# Editing a minibinder against a DUF4399 domain-containing protein

The target is a DUF4399 domain-containing protein from Burkholderiales.

Target sequence: MRGVSFDGLSTQKERAMLYNKWLAGAFTAAALFASASAHAEARVYFVEPADGASVSSPVHVKFGLEGDIVLRPAGDMTPHTGHHHLLIDGKPVARGDVIPANDHSLHFGKPQTETEVRLSPGRHTLTLQFGDGAHRSYGPEMSQTITVNVK

Starting binder: MSEEELEELVKEKVPELVEKIKDKSDEELEEIVKKALEKLGVEVDVEGNKKLLAAWRWVLQYVRDNYDKIKNFSDFSPNELKMLLELLEVVKQ

Predicted complex (target, then binder):
């Protein structure tokens, strides 16, 4: 009785059907995400200064924000919201990681989109990093690093 | 109280907070935050409240490490300013 309905043929058919159902579900989910992604992707960028600029301290810095993301005060846990951090001589922060709270990290939680920054003479990197209300990174895709030469 | 009045109050009080926390480790700062949140009736082990703990800890670490560079307290949200005042009350005891 059992050998007629079982091991070789039925199991492979069942696996194929499960894979097809799984693929159909994944395909449907992908179509929904594709529809949602018809809007512009979010990004952050420096309006000022230009990458490679020679500047004097204090350096005037302006931040830009575009796409499906909203600037909100620090402590607001609403999804798709956040605020800017500026990392002096730092690197982009991996998604979900705590943005550094050290003396090379500036926090714009009011939220602000511009500031003046005191920098020592020489070459510095400035990394603009977007973070959520709990100061977790949105990842390197929500960051921009530029170089400045401070006189 | 207006946001500007809150900023001025925090500016007046935060030097005392800094004096009490400047030598504390990250672990000690976390314990201060837990005490403050528990005093407010917040259970820090609840999943949603872990984010609140992290947010408060971050701000306290930021103040400890950046006080000399903070030009004014307009860089903080009103909720963060209130948080700093509550933390001061905990460390005064």
């Amino acid at each position: 009785m059992r050998g007629v309905s079982f091991d070789g043929l039925s199991t492979q058919k069942e696996r194929a059907m499960l894979y097809n159902k799984w693929l159909a579900g994944a395909f449907t989910a992908a179509a929904l995400f594709a529809s949602a992604s018809a809007h512009a992707e979010a990004r952050v960028y420096f309006v000022e200064p230009a990458d490679g600029a020679s500047v004097s301290s204090p350096v005037h810095v302006k931040f830009g924000l575009e796409g499906d993301i909203v600037l909100r005060p620090a402590g607001d846990m609403t999804p798709h919201t956040g605020h800017h951090h500026l990392l002096i001589d730092g690197k982009p922060v991996a998604r979900g990681d705590v943005i550094p709270a050290n003396d090379h990290s500036l926090h714009f939680g009011k939220p602000q989109t511009e500031t003046e920054v005191r920098l020592s003479p020489g070459r510095h990197t400035l990394t603009l990093q977007f973070g959520d209300g709990a100061h977790r990174s949105y990842g390197p895709e929500m960051s921009q690093t530029i170089t400045v030469n401070v006189k | 109280m207006s946001e500007e009045e809150l900023e001025e109050l925090v500016k007046e009080k935060v030097p005392e907070l800094v004096e009490k926390i400047k030598d504390k480790s990250d672990e000690e700062l976390e314990e201060i935050v837990k005490k403050a949140l528990e005093k407010l009736g917040v259970e820090v082990d609840v999943e949603g409240n872990k984010k609140l703990l992290a947010a408060w800890r971050w701000v306290l670490q930021y103040v400890r490490d950046n006080y000399d560079k903070i030009k004014n307290f307009s860089d903080f949200s009103p909720n963060e300013l209130k948080m700093l005042l509550e933390l001061l009350e905990v460390v005064k005891q």

All structures and binding outcomes here are computational predictions, and none has been measured.

## Round 1: D to N at position 65

The binder's D65 lies in helix 3 and has no assignable contacts, since the starting design lacks a reliable pose. With N in its place, the hold on the target is predicted to tighten. N65 hydrogen-bonds to the backbone of target A101 and rests against N102. An amide probably suits this loop because it can donate a hydrogen bond and brings no negative charge near target D103. This variant becomes the parent sequence, on which further edits build.

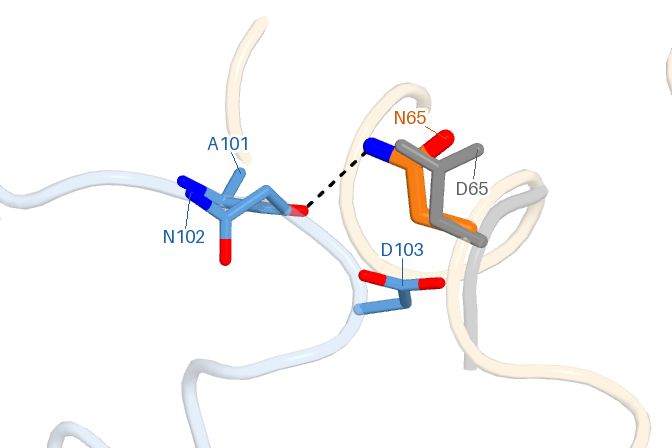
D to N at position 65, with the old side chain in gray, the new in orange, and target A101, N102 and D103 in blue. Dashes in these pictures mark polar contacts in a single prediction; some don't hold up in repeat predictions, and the text doesn't count them.

## Round 2: F to Y at position 76

F76, in a binder loop, packs against target H107. For the Y variant, predicted binding strength shrinks. No dependable pose emerges, perhaps because the site accommodates an added hydroxyl poorly. F76 stays.

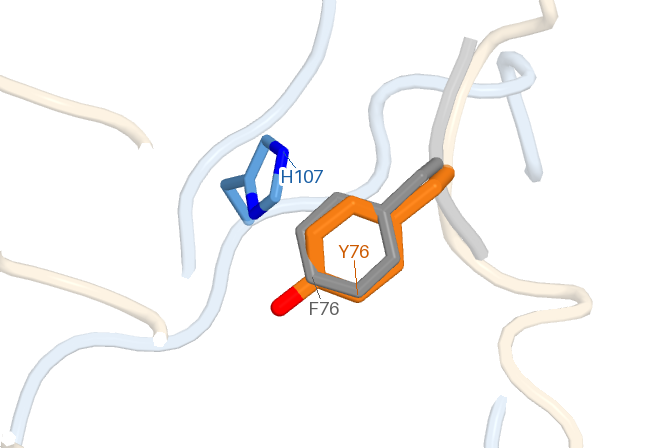
F to Y at position 76, beside target H107.

## Round 3: A to L at position 55, E to S at position 80

The binder's A55, in helix 3, has no consistent contact. E80, in helix 4, lies against target A74 and hydrogen-bonds to H107 and H135. Owing to these edits, the modelled complex weakens sharply. Its pose becomes uncertain. Serine is probably too short to bridge the histidines, though the bulkier leucine may share the blame. Both edits are dropped.

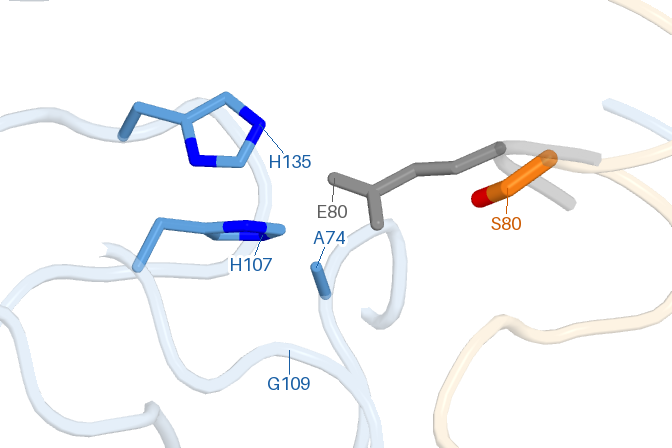
E to S at position 80, with target A74, H107 and H135.

## Round 4: K to R at position 51, S to D at position 74

K51, in binder helix 3, sits near the like-charged target R136, while the loop residue S74 grazes target K110 and Q112. The binder carrying both edits is predicted to outperform the parent sequence.

R51 remains near R136 but packs on target M77 and forms a salt bridge with D132. The backbone of binder D74 hydrogen-bonds to target Q112, while binder D75 loses its bond to that residue. Binder A55 now meets target A134. Arginine's reach and broad charged tip may help, but neither edit is tested alone. Both carry forward.

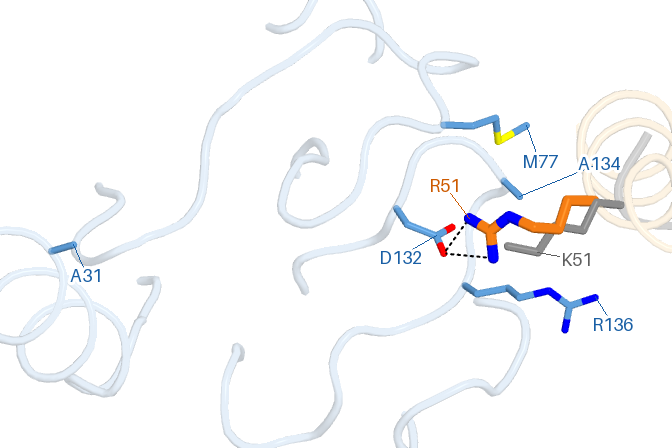
K to R at position 51, with target M77, D132 and R136.

## Round 5: R to Q at position 51, N to Y at position 65

The binder's R51 contacts target M77 and D132, and N65 bonds to the backbone of target A101. The variant's predicted interaction loses much strength against the parent sequence.

Q51 packs on and hydrogen-bonds to target R136, Y65 lies against A101 and N102, and binder D74 picks up target K110. These gains apparently cannot replace the lost M77 contact, salt bridge and backbone bond. Neither edit is kept.

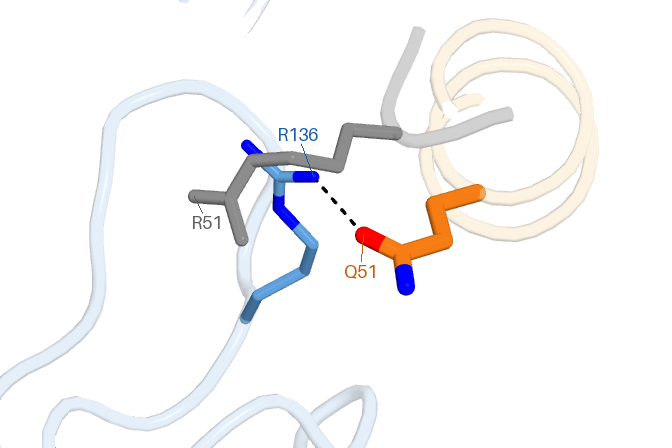
R to Q at position 51, beside target R136.

## Round 6: D to Q at position 75

The binder's loop residue D75 makes a backbone-to-backbone hydrogen bond with target G109. No appreciable effect on affinity is expected. Q75 keeps that bond, which needs no particular side chain, and binder Y62 gains one to the backbone of target S105. The parent sequence retains D75.

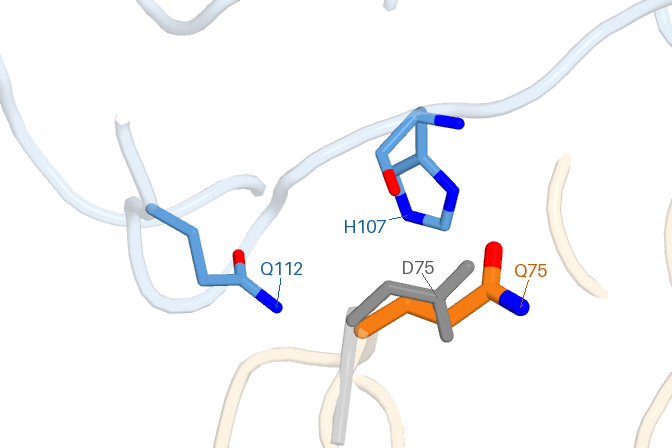
D to Q at position 75, with target H107 and Q112.

## Round 7: F to K at position 76

The binder's F76 ring rests on target H107. With lysine there, the predicted hold loosens greatly. No reliable pose remains. Together with the tyrosine result, this suggests that the site prefers a wholly nonpolar ring. The edit is discarded.

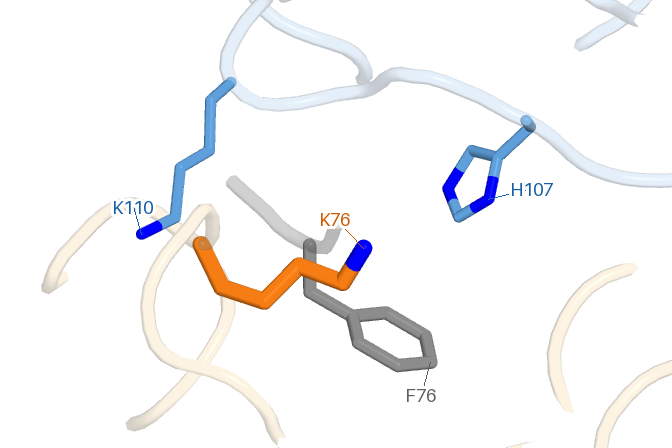
F to K at position 76, with target H107 and K110.

## Round 8: E to L at position 3, N to K at position 65

E3, in binder helix 1, forms a salt bridge with target K110, and N65 bonds to the A101 backbone. For this variant, computed binding strength falls steeply. The binder has no settled placement. Leucine cannot pair with a charge, and lysine may be too long for the backbone bond, so either could be responsible. Both are dropped.

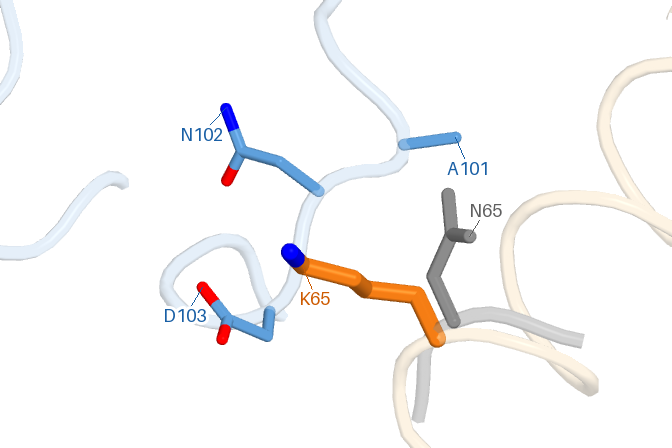
N to K at position 65, with target A101, N102 and D103.

## Round 9: N to G at position 66, S to H at position 77

N66, in binder helix 3, hydrogen-bonds to the backbone of target N102. The loop residue S77 nestles against target A74 and bonds to its backbone. With both replaced, the predicted complex weakens severely. Its geometry is unresolved. Glycine removes a side chain and tends to destabilize helices, while histidine may crowd a snug site. Neither is retained.

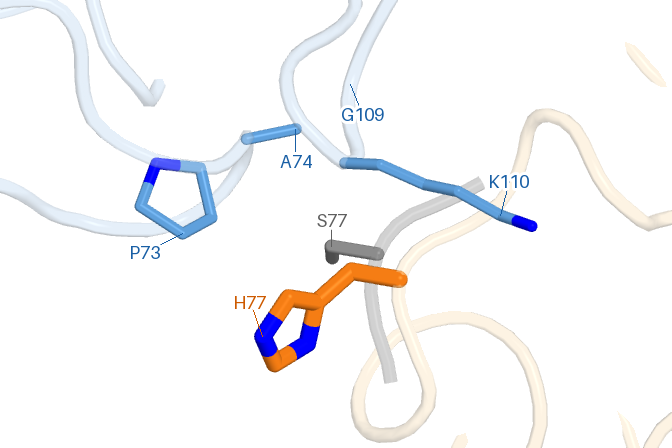
S to H at position 77, with target P73, A74, G109 and K110.

## Round 10: L to I at position 52, A to V at position 54

In binder helix 3, L52 only brushes target M77, and A54 only brushes R136. This doubly edited binder is expected to bind better than the parent sequence. I52 remains marginal, while V54 packs on target A134. The extra nonpolar contact is a plausible cause, although the edits are not separated. Both join the parent sequence.

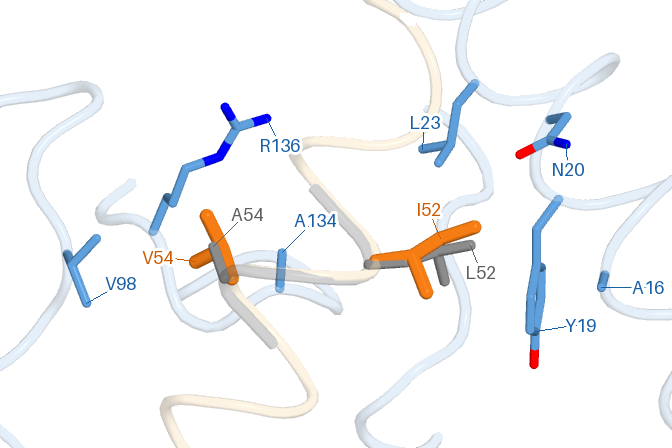
L to I at position 52 and A to V at position 54, with target residues including V98, A134 and R136.

## Round 11: Y to F at position 62, D to Q at position 75

Y62, in binder helix 3, packs against target A101, L106 and H107, and D75 pairs backbones with G109. The modelled interaction becomes far weaker than that of the parent sequence. There is no trustworthy pose to explain why. Q75 alone was neutral earlier, so F62, the combination or the changed background could matter. Both are set aside.

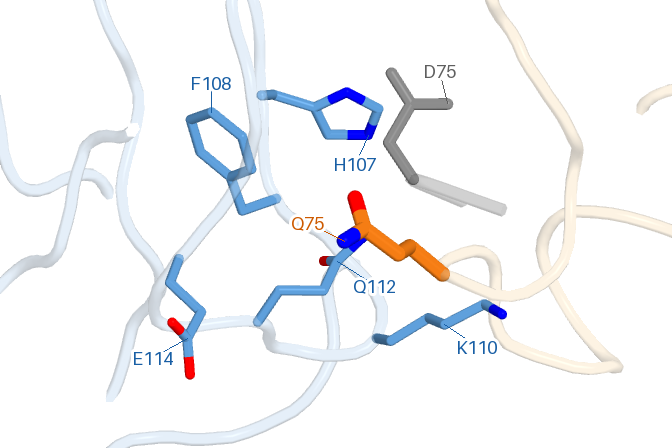
D to Q at position 75, with target residues including H107, K110 and Q112.

## Round 12: R to Q at position 51, A to S at position 55

The binder's R51 now packs on target M77 and R136, despite sharing the latter's charge, and A55 packs on A134. The predicted effect on affinity is strongly detrimental.

The packing survives, Q51 hydrogen-bonds to target R136, and the backbone of binder D75 bonds to target H107, so the contacts do not explain the loss. Both variants containing Q51 fare badly, but each includes another edit. R51 and A55 stay.

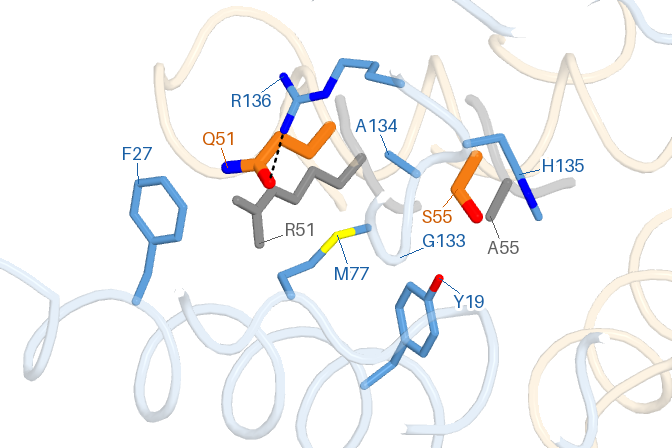
R to Q at position 51 and A to S at position 55, with target residues including M77, A134 and R136.

## Round 13: Y to F at position 62, N to A at position 79

The binder's Y62 lies against target A101, L106 and H107, while N79, in helix 4, skims target A74. With both edits present, the predicted hold tightens.

F62 keeps only A101, A79 remains peripheral, and binder N65 stops packing on target N102. These contacts offer no explanation, though alanine may stabilize helix 4. Given round 11, the effect of F62 seems to depend on its partners. Both edits are adopted.

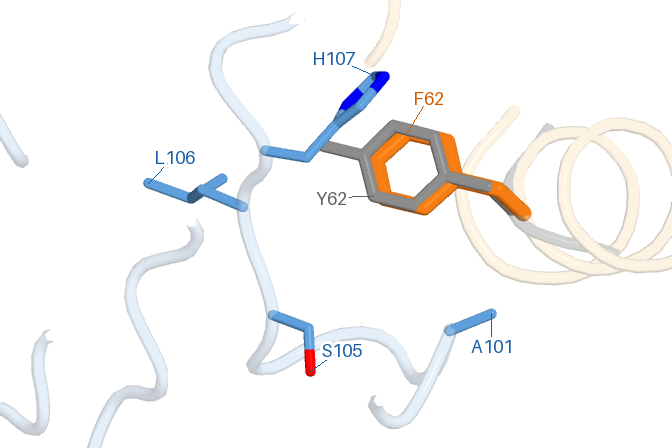
Y to F at position 62, with target A101, S105, L106 and H107.

## Round 14: G to E at position 48

G48, in binder helix 3, makes no lasting target contact. For the E variant, predicted binding strength grows. E48 makes none either, so the benefit may be indirect, since glutamate favors a helix more than glycine does. It enters the parent sequence.

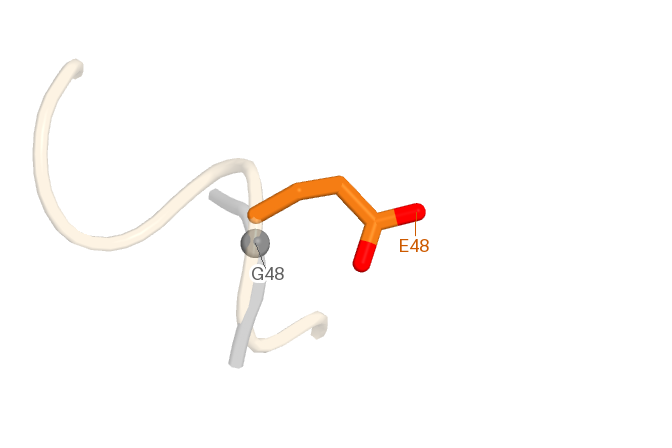
G to E at position 48, with no target residue close enough to draw.

## Round 15: E to D at position 7, Q to W at position 61

E7, in binder helix 1, forms a salt bridge with target K110, and Q61, in helix 3, lightly touches A101. Owing to these edits, the computed complex weakens markedly. D7 keeps the bridge and W61 still only grazes A101, but the pose shifts. A shorter acid or a bulky ring might displace the binder. Neither is kept.

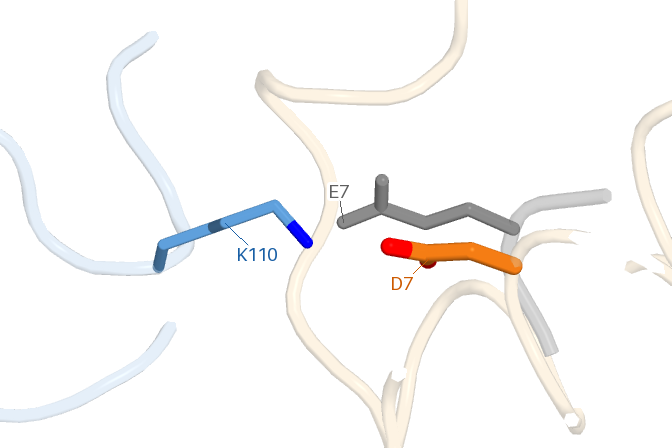
E to D at position 7, beside target K110.

## Round 16: I to P at position 70, D to Q at position 75

The binder's loop residue I70 has no persistent contact. D75 pairs backbones with target G109 and now also hydrogen-bonds to Q112. This variant is predicted to underperform the parent sequence.

P70 gains no contact, and Q75 keeps only G109. The binder also loses the salt bridge from E3 to target K110 and the backbone bond from D74 to Q112. Proline may distort the loop, but its share is unclear. Both edits are dropped.

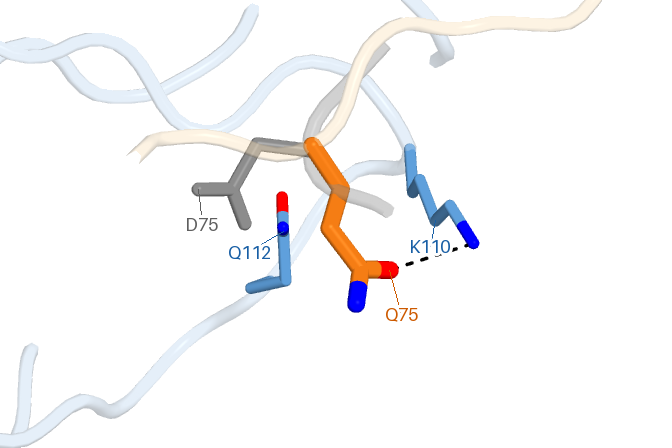
D to Q at position 75, with target K110 and Q112.

## Round 17: D to Q at position 75

The binder's D75 again starts with bonds to target G109 and Q112. With this edit alone, the predicted interaction loses strength. Q75 keeps G109 but trades Q112 for the backbone of H107. In round 6, D75 had no Q112 bond to lose, which may explain why the same edit was neutral there. D75 stays.

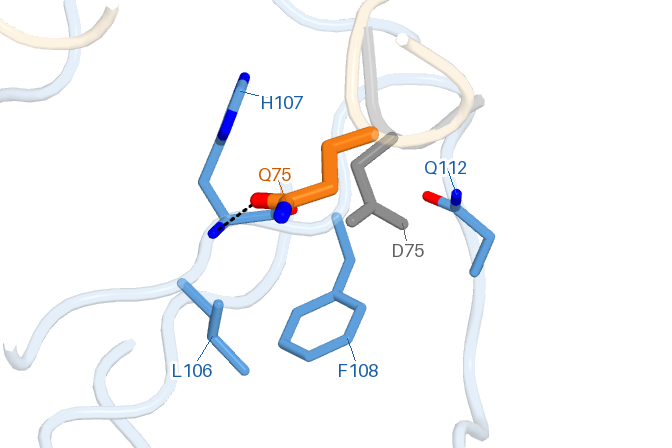
D to Q at position 75, with target L106, H107, F108 and Q112.

## Round 18: V to D at position 54, F to R at position 62

The binder's V54 and F62 pack on target A134 and A101, respectively. The expected effect on affinity is detrimental.

D54 forms a salt bridge with target R136, and R62 bonds to the S105 backbone. Binder N65, N66 and K69 lose their bonds to the backbones of target A101, N102 and D103. N66 instead bonds to the D103 backbone and packs on N102, while K69 packs on D103. The new polar contacts apparently do not repay the lost nonpolar packing and rearranged bonds. Neither edit is kept.

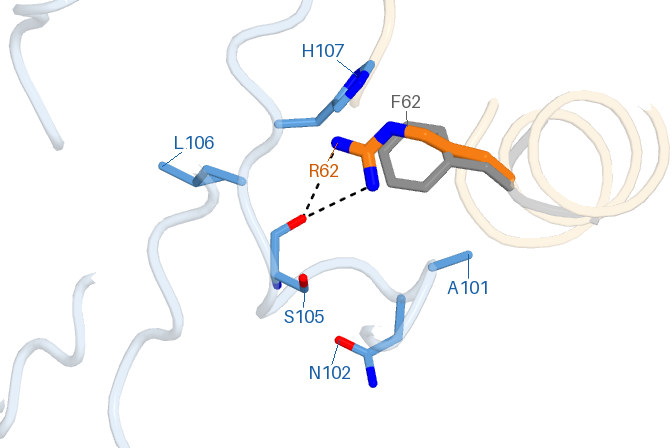
F to R at position 62, with target residues including A101, S105 and H107.

## The resulting design

The best design comes from round 14 and carries E48, R51, I52, V54, F62, N65, D74 and A79. It is predicted to bind far better than the start, with a confidently modelled interface.

Final binder: MSEEELEELVKEKVPELVEKIKDKSDEELEEIVKKALEKLGVEVDVEENKRILVAWRWVLQFVRNNYDKIKNFDDFSPAELKMLLELLEVVKQ

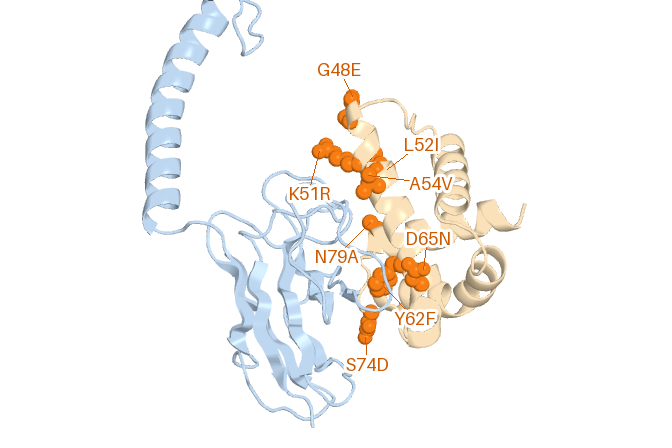
The whole complex, with the target in pale blue, the binder in pale orange, and side chains differing from the start as orange spheres.

## What this target wants from a binder

Along binder helix 3, the predictions favor arginine at 51 against target M77, small nonpolar residues at 54 and 55 against A134, and an aromatic ring at 62 against A101. W58, never edited, packs among target H85, A101, H107 and H135 and bonds to the I99 backbone. Binder N65, N66 and K69 supply hydrogen bonds to the backbone of the target's A101 to D103 loop. A helix-friendly residue at 48 appears to help indirectly.

In the following binder loop, D74 and D75 engage target G109, K110 and Q112, largely through backbone bonds. The models favor phenylalanine at 76 against target H107, a small hydrogen-bonding residue at 77 beside P73 and A74, and glutamate at 80 to reach H107 and H135. Binder E3 and E7 complement the charge of target K110.

The predictions disfavor polar or charged replacements for F76, and glutamine at 75 once aspartate there reaches target Q112. Paired edits also caution, less directly, against glutamine at 51, larger residues at 61, 65 or 77, shorter acids or side chains at 7, 66 or 80, and charges at 54 and 62.